The surface that this nanobody covered is a stretch of beta sheet edged by loops, where tryptophans and small hydrophobic side chains lie among charged and polar ones. It belongs to a rhodanese-related sulfurtransferase from an unclassified Streptomyces, and the sequence used may be just one domain of that protein.

Target sequence: MSDAEPLLDWLQNWYAQQCDGDWEHEWGVKIATLDNPGWTIEIDLEETDLEEREYSLQGFSRSTQDWVRTWTAEKTFHAACGPGNLTEALALFRTWATTTAPWTGAEPETPNR

Starting nanobody (VHH): QLQLVESGGGLVQAGGSLRLSCTASGSGYYMGWFRQGPGKEREFVAVISPSGSSTYYVDSVKGRFTISRDNAKNTLYLQMNSLKSEDTAVYYCAAFGIKGRTMYLYWGKGTRVTVSS

Modelled complex:
Amino acid sequence: MSDAEPLLDWLQNWYAQQCDGDWEHEWGVKIATLDNPGWTIEIDLEETDLEEREYSLQGFSRSTQDWVRTWTAEKTFHAACGPGNLTEALALFRTWATTTAPWTGAEPETPNR
Amino acid sequence: QLQLVESGGGLVQAGGSLRLSCTASGSGYYMGWFRQGPGKEREFVAVISPSGSSTYYVDSVKGRFTISRDNAKNTLYLQMNSLKSEDTAVYYCAAFGIKGRTMYLYWGKGTRVTVSS
Repeated sequence: MSDAEPLLDWLQNWYAQQCDGDWEHEWGVKIATLDNPGWTIEIDLEETDLEEREYSLQGFSRSTQDWVRTWTAEKTFHAACGPGNLTEALALFRTWATTTAPWTGAEPETPNR
Repeated sequence: QLQLVESGGGLVQAGGSLRLSCTASGSGYYMGWFRQGPGKEREFVAVISPSGSSTYYVDSVKGRFTISRDNAKNTLYLQMNSLKSEDTAVYYCAAFGIKGRTMYLYWGKGTRVTVSS
């Protein structure tokens, strides 16, 4: 699989996987703008397989408009970022959400030959 | 506008302990510790949620450092045990959060920790 899977398609598919007739009536994904300027992301983890996963990655600040902060709290993944960092913030969610190894804590998917 | 004042830094021998404090002039923020060693970029150390219910640490300090907060005093702590020479840095208190439609991030001036071998 190439690295060309669009990040938005991935997020859309992730959201669709949570929808079972009940989850989407209580929970969801919110993306909004900040006055900094920037973006905020809130992704509900209640009743997903991420609900109990450990806290995610910290943030980066390269300049006043080039920054990302990510955290989990109260069964929600949060990100805030600069105006040009939305894709980077969503990619951090994808990386965190797809990094799992039930017995090792490592990524399971591409063992070296 | 949020004021953050660190204290508790000093000189300590390897294997020793220090406790850092950071007093904030307000409440309701995520709070954390960052550090900057000589000639290095500032790096994340630990973070705690506003209620104190969730914490996270960089791997290099897990099991040695404990972050905590006392919300009645608006004070953040970092208990540093089993100190190593690579822990030598200026330690900065930080506070962040979203209020309304604005992300806020505040920094203290830092407190120096030197771990001698």

All structures and outcomes here were computed, so they are plausible predictions that no experiment has checked. Residues are numbered sequentially along each chain, with no antibody numbering scheme. Each mutant was made from, and compared with, the best design so far, called the template.

Relative to the template, Phe96Ile was predicted to bind far worse. The binder's Phe96, near the start of the CDR3 loop, had rested against the target's Trp71, and with isoleucine the binder could not be placed reliably. A shorter, branched side chain may be a poor substitute for a flat ring against tryptophan.

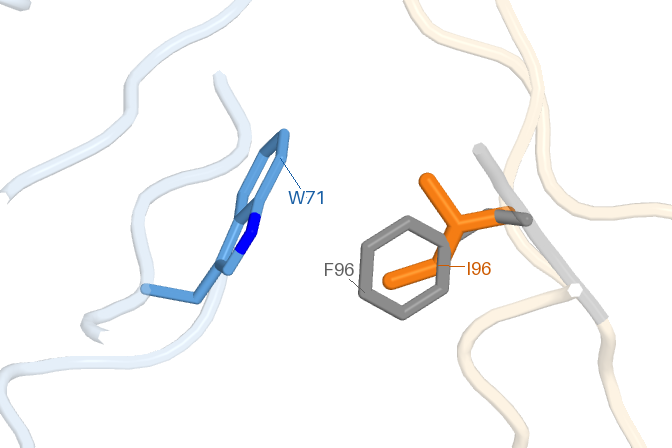
Phe96Ile laid onto the template's pose beside target Trp71, with the old side chain in gray, the new one in orange and the target in blue. In every panel, a dashed line is a polar contact in that particular model; the text follows the consensus of the predictions, so the two can differ.

Arg101Lys was a predicted impairment. In CDR3, Arg101 had hydrogen-bonded to target Thr33 and met target Asp35 through packing, a salt bridge and a backbone-to-backbone hydrogen bond. The lysine mutant had no dependable pose. Since lysine keeps the positive charge, arginine's reach and flat, hydrogen-bonding tip seemed to matter.

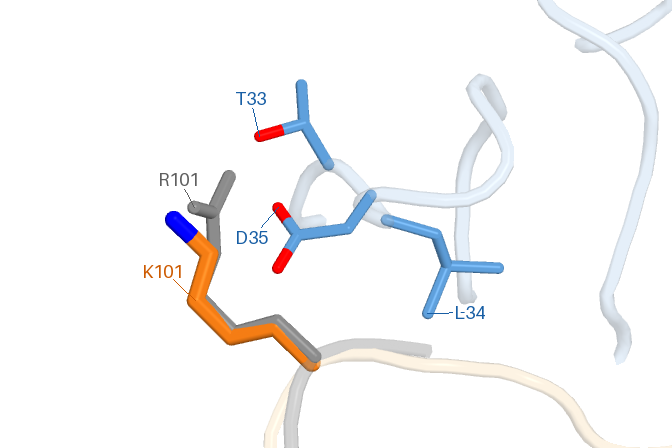
Arg101Lys with target Thr33, Leu34 and Asp35.

After Arg101Gly, the binder was predicted to hold the target far more loosely than the template did. Its position became uncertain. Glycine can still make backbone hydrogen bonds, but it offers no side chain to target Thr33 or Asp35 and may have made the loop too flexible.

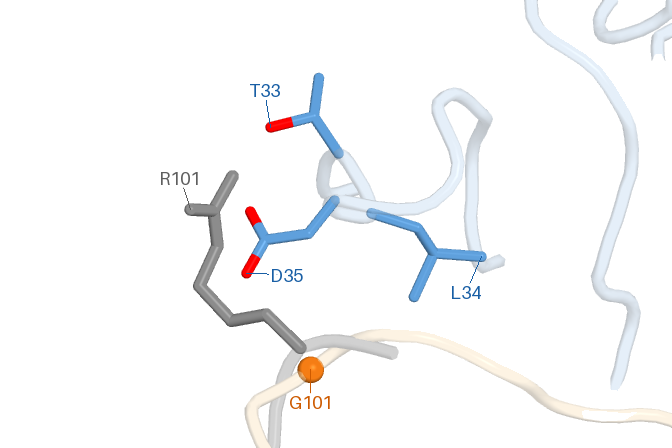
Arg101Gly laid onto the template's pose, with target Thr33, Leu34 and Asp35.

The binder bearing Arg101Gln was expected to stick far worse than the template. Again, no clear binding arrangement emerged. Glutamine can donate hydrogen bonds but is shorter than arginine and neutral, and the milder loss with lysine suggested that length or charge was worth something here.

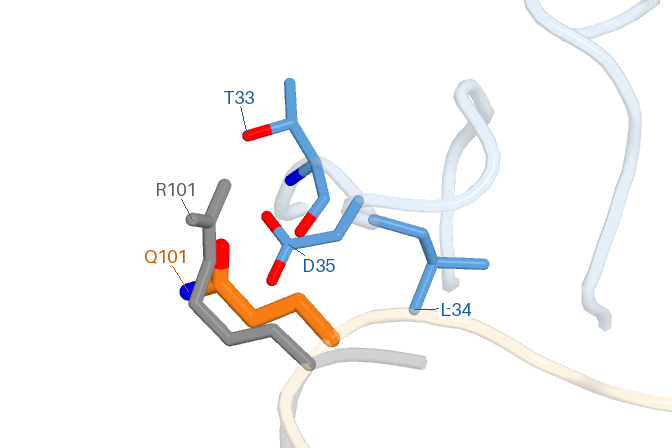
Arg101Gln overlaid on the template's pose near target Thr33, Leu34 and Asp35.

Compared with the template, Tyr30Phe was computed to bind about the same. This CDR1 ring still lay against target Trp71 and Ala73, although the hydrogen bond to Trp71 was gone. Elsewhere, binder Thr102 gained a hydrogen bond to target Asp35, while Arg101 lost its salt bridge. The hydroxyl appeared dispensable, but with nothing gained the template kept tyrosine.

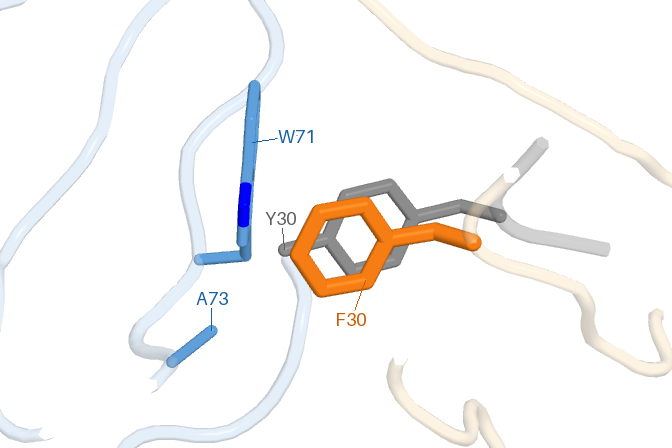
Tyr30Phe with target Trp71 and Ala73.

Thr102His was a predicted improvement. In CDR3, threonine had only grazed target Leu34, Asp35 and Asn36, whereas histidine hydrogen-bonded to Asp35 and leaned on Asn36. A larger polar ring plausibly suited this polar loop by supplying both kinds of contact. Binder Met103 also gained packing against target Trp71, and Arg101 gave up its salt bridge to Asp35. This mutant became the template.

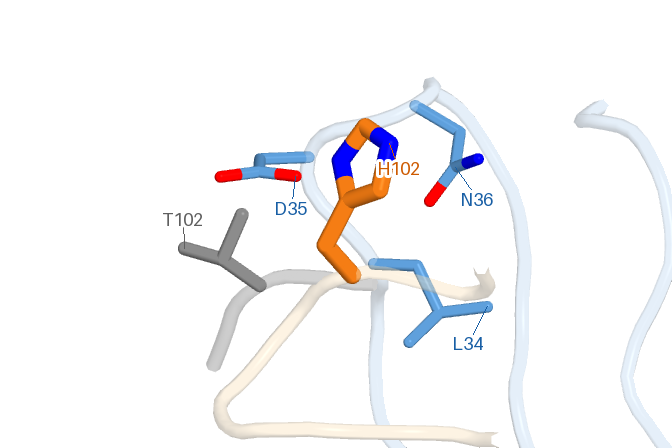
Thr102His beside target Leu34, Asp35 and Asn36.

After Met103Tyr, the modelled binder held on more tightly than the template. Like methionine, the new CDR3 tyrosine made a backbone hydrogen bond to target Asn36 and nestled against Trp67, Arg69 and Ala80, though it lacked the contact with Trp71. The binder shifted, and its Tyr56 gained packing against target Glu54. A broad, rigid ring may fit the flat faces of tryptophan and arginine better than a flexible chain does. Tyr103 was carried forward with His102.

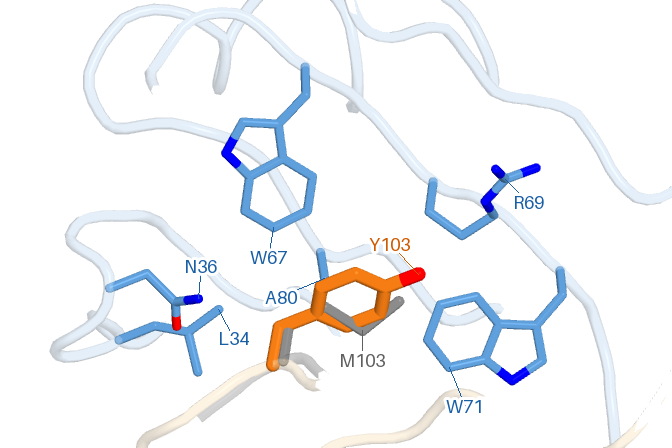
Met103Tyr among target Asn36, Trp67, Arg69, Trp71 and Ala80.

The binder bearing Tyr103Phe was predicted to stick about as well as the template. Phenylalanine preserved the backbone hydrogen bond and the packing partners, and added target Trp71. That pointed to the ring, more than the hydroxyl, as the useful part of tyrosine. The template stayed as it was.

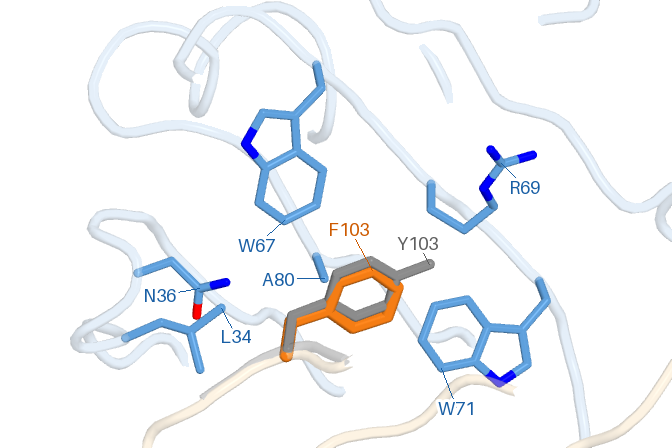
Tyr103Phe among target Asn36, Trp67, Arg69, Trp71 and Ala80.

Relative to the template, His102Ser was predicted to bind worse. Serine still hydrogen-bonded to target Asp35, but lost the packing that histidine by then made against Asp35 and Asn36. At target Trp71, binder Tyr103 gained contact and Tyr30 lost its hydrogen bond. With serine and threonine both trailing histidine, a small polar side chain seemed insufficient here.

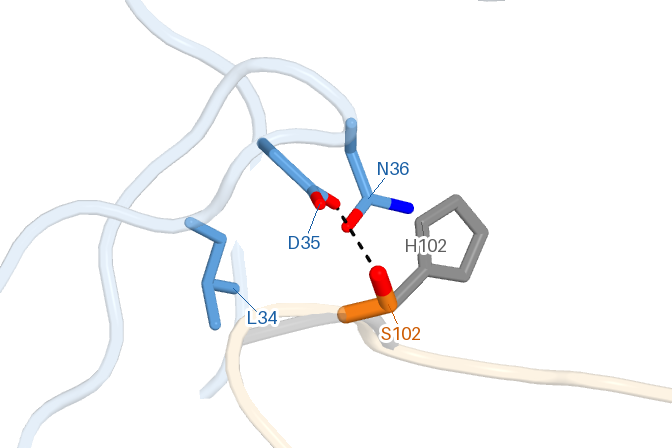
His102Ser with target Leu34, Asp35 and Asn36.

Tyr103Arg was a computed impairment, and a large one. The mutant had no trustworthy placement on the target. Tyrosine had sat against target Trp67, Arg69 and Ala80, so arginine would presumably bring a positive charge close to another, in a spot that had accepted uncharged methionine, tyrosine and phenylalanine.

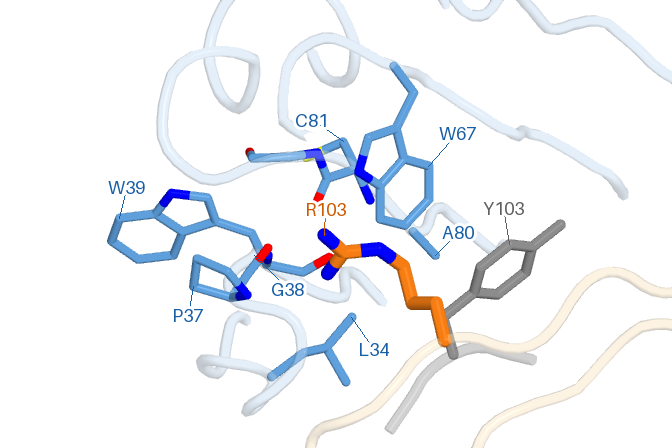
Tyr103Arg laid onto the template's pose, with target residues including Leu34, Trp39, Trp67 and Ala80.

After Phe96Met, the binder was expected to hold on far more loosely than the template. Phe96 had been touching target Leu57 as well as Trp71, and methionine left the binding arrangement unresolved. As with isoleucine, hydrophobic character alone apparently could not replace the aromatic ring.

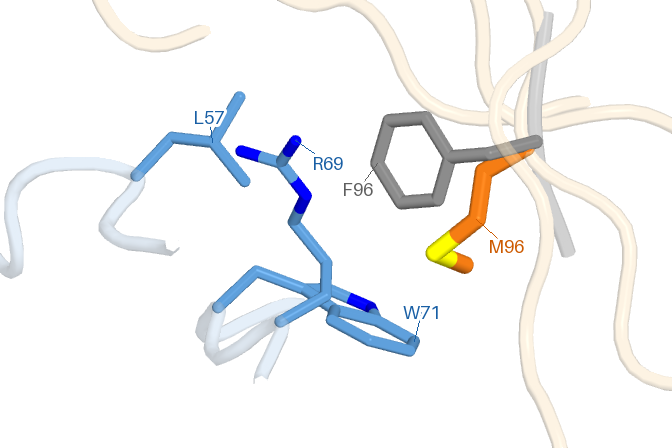
Phe96Met overlaid on the template's pose near target Leu57, Arg69 and Trp71.

The binder bearing Ile98Tyr was predicted to stick worse than the template. This CDR3 isoleucine had only brushed target Leu34, Thr40, Trp71, Ala79 and Ala80. Tyrosine pressed against Thr40, Glu42 and Trp71 and hydrogen-bonded to Glu42 and His78, all on the target. These richer contacts did not explain the loss, though fitting in the larger ring may have carried a cost.

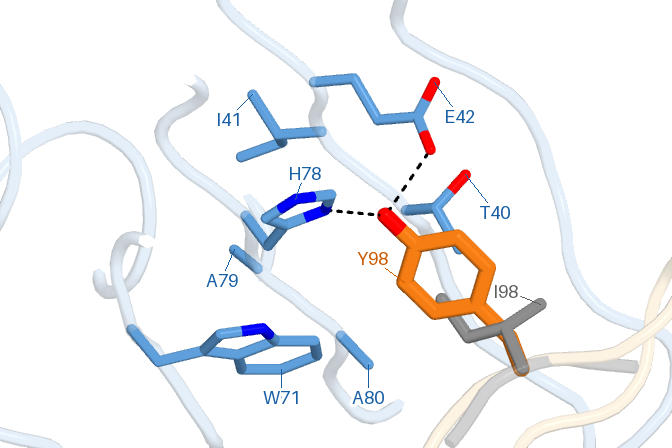
Ile98Tyr with target Thr40, Glu42, Trp71 and His78 and their neighbours.

Compared with the template, Ile98His was expected to bind far worse. There was no reliable pose from which to read new contacts. Taken with the tyrosine result, this suggested that a compact aliphatic side chain suited the mostly nonpolar surroundings better than a ring with polar atoms, even though isoleucine made only light contact.

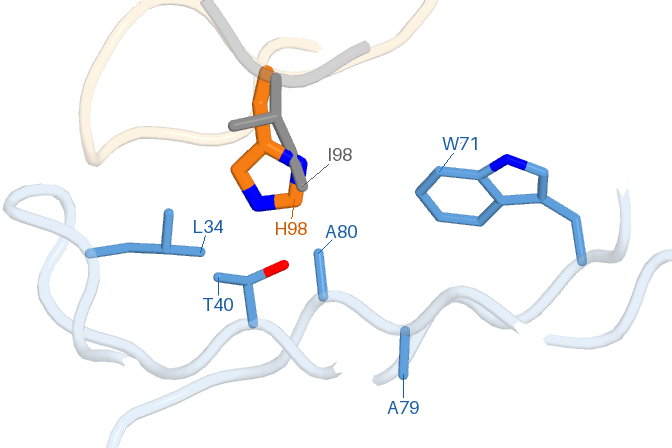
Ile98His laid onto the template's pose, with target Leu34, Thr40, Trp71, Ala79 and Ala80.

Tyr56Phe was predicted to be a wash. On the binder strand following the CDR2 loop, either ring lay along target Glu54, Tyr55 and Ser56, despite a shift in the pose. The hydroxyl seemed to add little to this packing, and the template retained tyrosine.

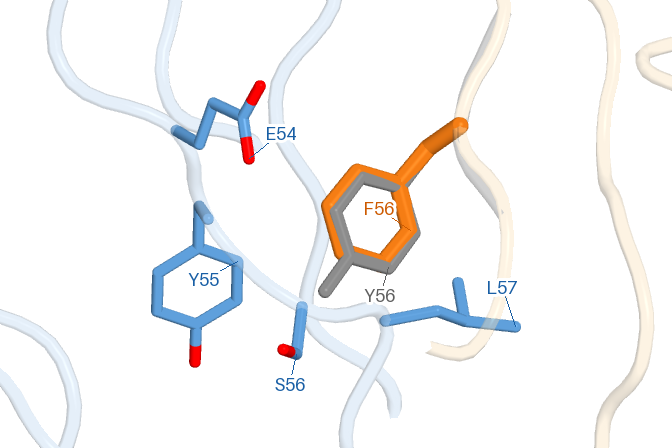
Tyr56Phe with target Glu54, Tyr55, Ser56 and Leu57, the old binder laid onto the new pose.

After Leu105Glu, the binder was predicted to grip the target more tightly than the template did. Leucine, late in CDR3, had made no consistent contact, while glutamate formed a salt bridge with target Arg69. That charge pairing was the likeliest source of the gain, but the binder also moved. Its Tyr103 gained packing against target Trp71, its Tyr30 lost the hydrogen bond to that residue, and its Asp59 came near the similarly charged target Glu54. Glu105 joined the template.

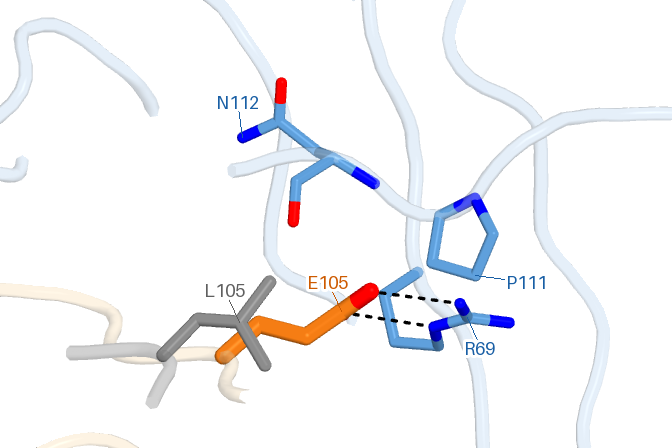
Leu105Glu with target Arg69, Pro111 and Asn112.

The binder bearing Phe96Arg was expected to stick far worse than the template. Where phenylalanine had rested on target Leu57 and Trp71, arginine gave no convincing arrangement. A charge would probably be costly to bury there, and like isoleucine and methionine, arginine lacks the aromatic ring.

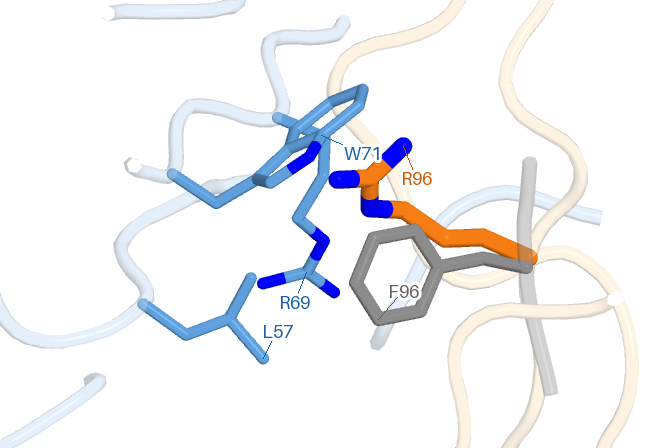
Phe96Arg overlaid on the template's pose near target Leu57, Arg69 and Trp71.

Relative to the template, Tyr30Trp was predicted to bind worse. Tyrosine had covered target Trp71 and Ala73, whereas tryptophan lay against Ala73 and Glu74. Binder Tyr56 gained a hydrogen bond to the backbone of target Glu74, apparently too little to compensate. The larger ring may have been unable to sit against Trp71 as both tyrosine and phenylalanine had.

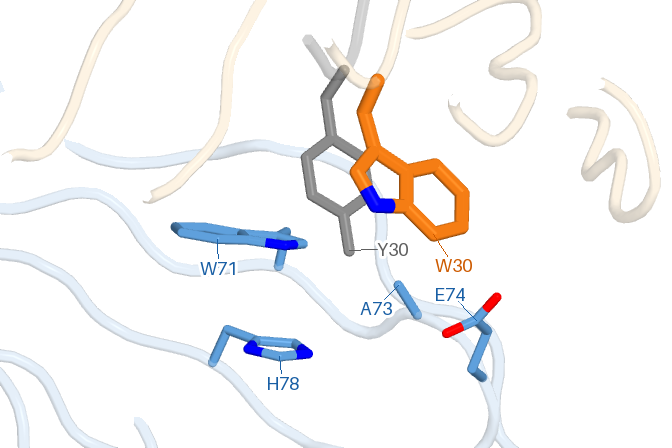
Tyr30Trp with target Trp71, Ala73, Glu74 and His78.

The best design overall carried Thr102His, Met103Tyr and Leu105Glu, all in CDR3. It was predicted to bind far better than the starting nanobody, and its interface was modelled with confidence.

Final sequence: QLQLVESGGGLVQAGGSLRLSCTASGSGYYMGWFRQGPGKEREFVAVISPSGSSTYYVDSVKGRFTISRDNAKNTLYLQMNSLKSEDTAVYYCAAFGIKGRHYYEYWGKGTRVTVSS

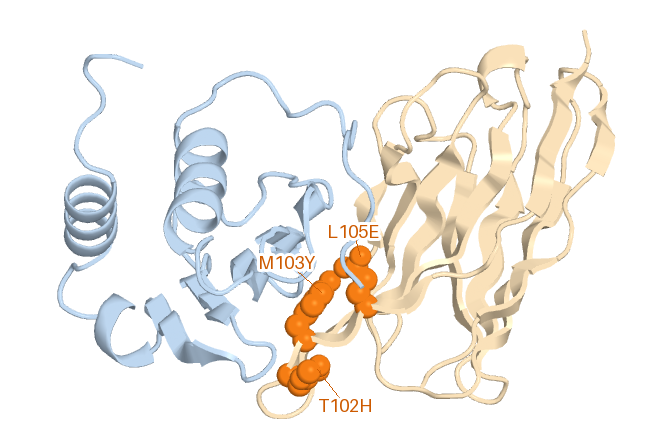
The whole final complex, with the target in pale blue, the binder in pale orange and the side chains from Thr102His, Met103Tyr and Leu105Glu as orange spheres.

Against this target, the predictions favored aromatic rings over the sheet. Binder position 96 did best with phenylalanine against target Leu57 and Trp71. Position 103 took tyrosine or phenylalanine against target Trp67, Arg69, Trp71 and Ala80, with a backbone hydrogen bond to Asn36. Either ring also served at binder positions 30 and 56. In the final model, the binder's framework added Phe34 against target Leu57 and Glu107, Phe44 against Ser56 and Leu57, Arg42 against Pro111, and a salt bridge from Lys62 to Glu54, although none of those was tested by mutation.

Around the rings, the predictions favored specific polar partners: arginine at binder position 101 for target Thr33 and Asp35, histidine at 102 for target Asp35 and Asn36, and glutamate at 105 for target Arg69. The salt bridge from Arg101 appeared expendable, since the best design kept only that residue's hydrogen bonds and packing.

The changes to avoid, by the same predictions, were giving up the ring at binder position 96, replacing arginine at 101 even with lysine, shrinking 102, putting arginine at 103, enlarging 30 to tryptophan, and exchanging the compact isoleucine at 98 for tyrosine or histidine.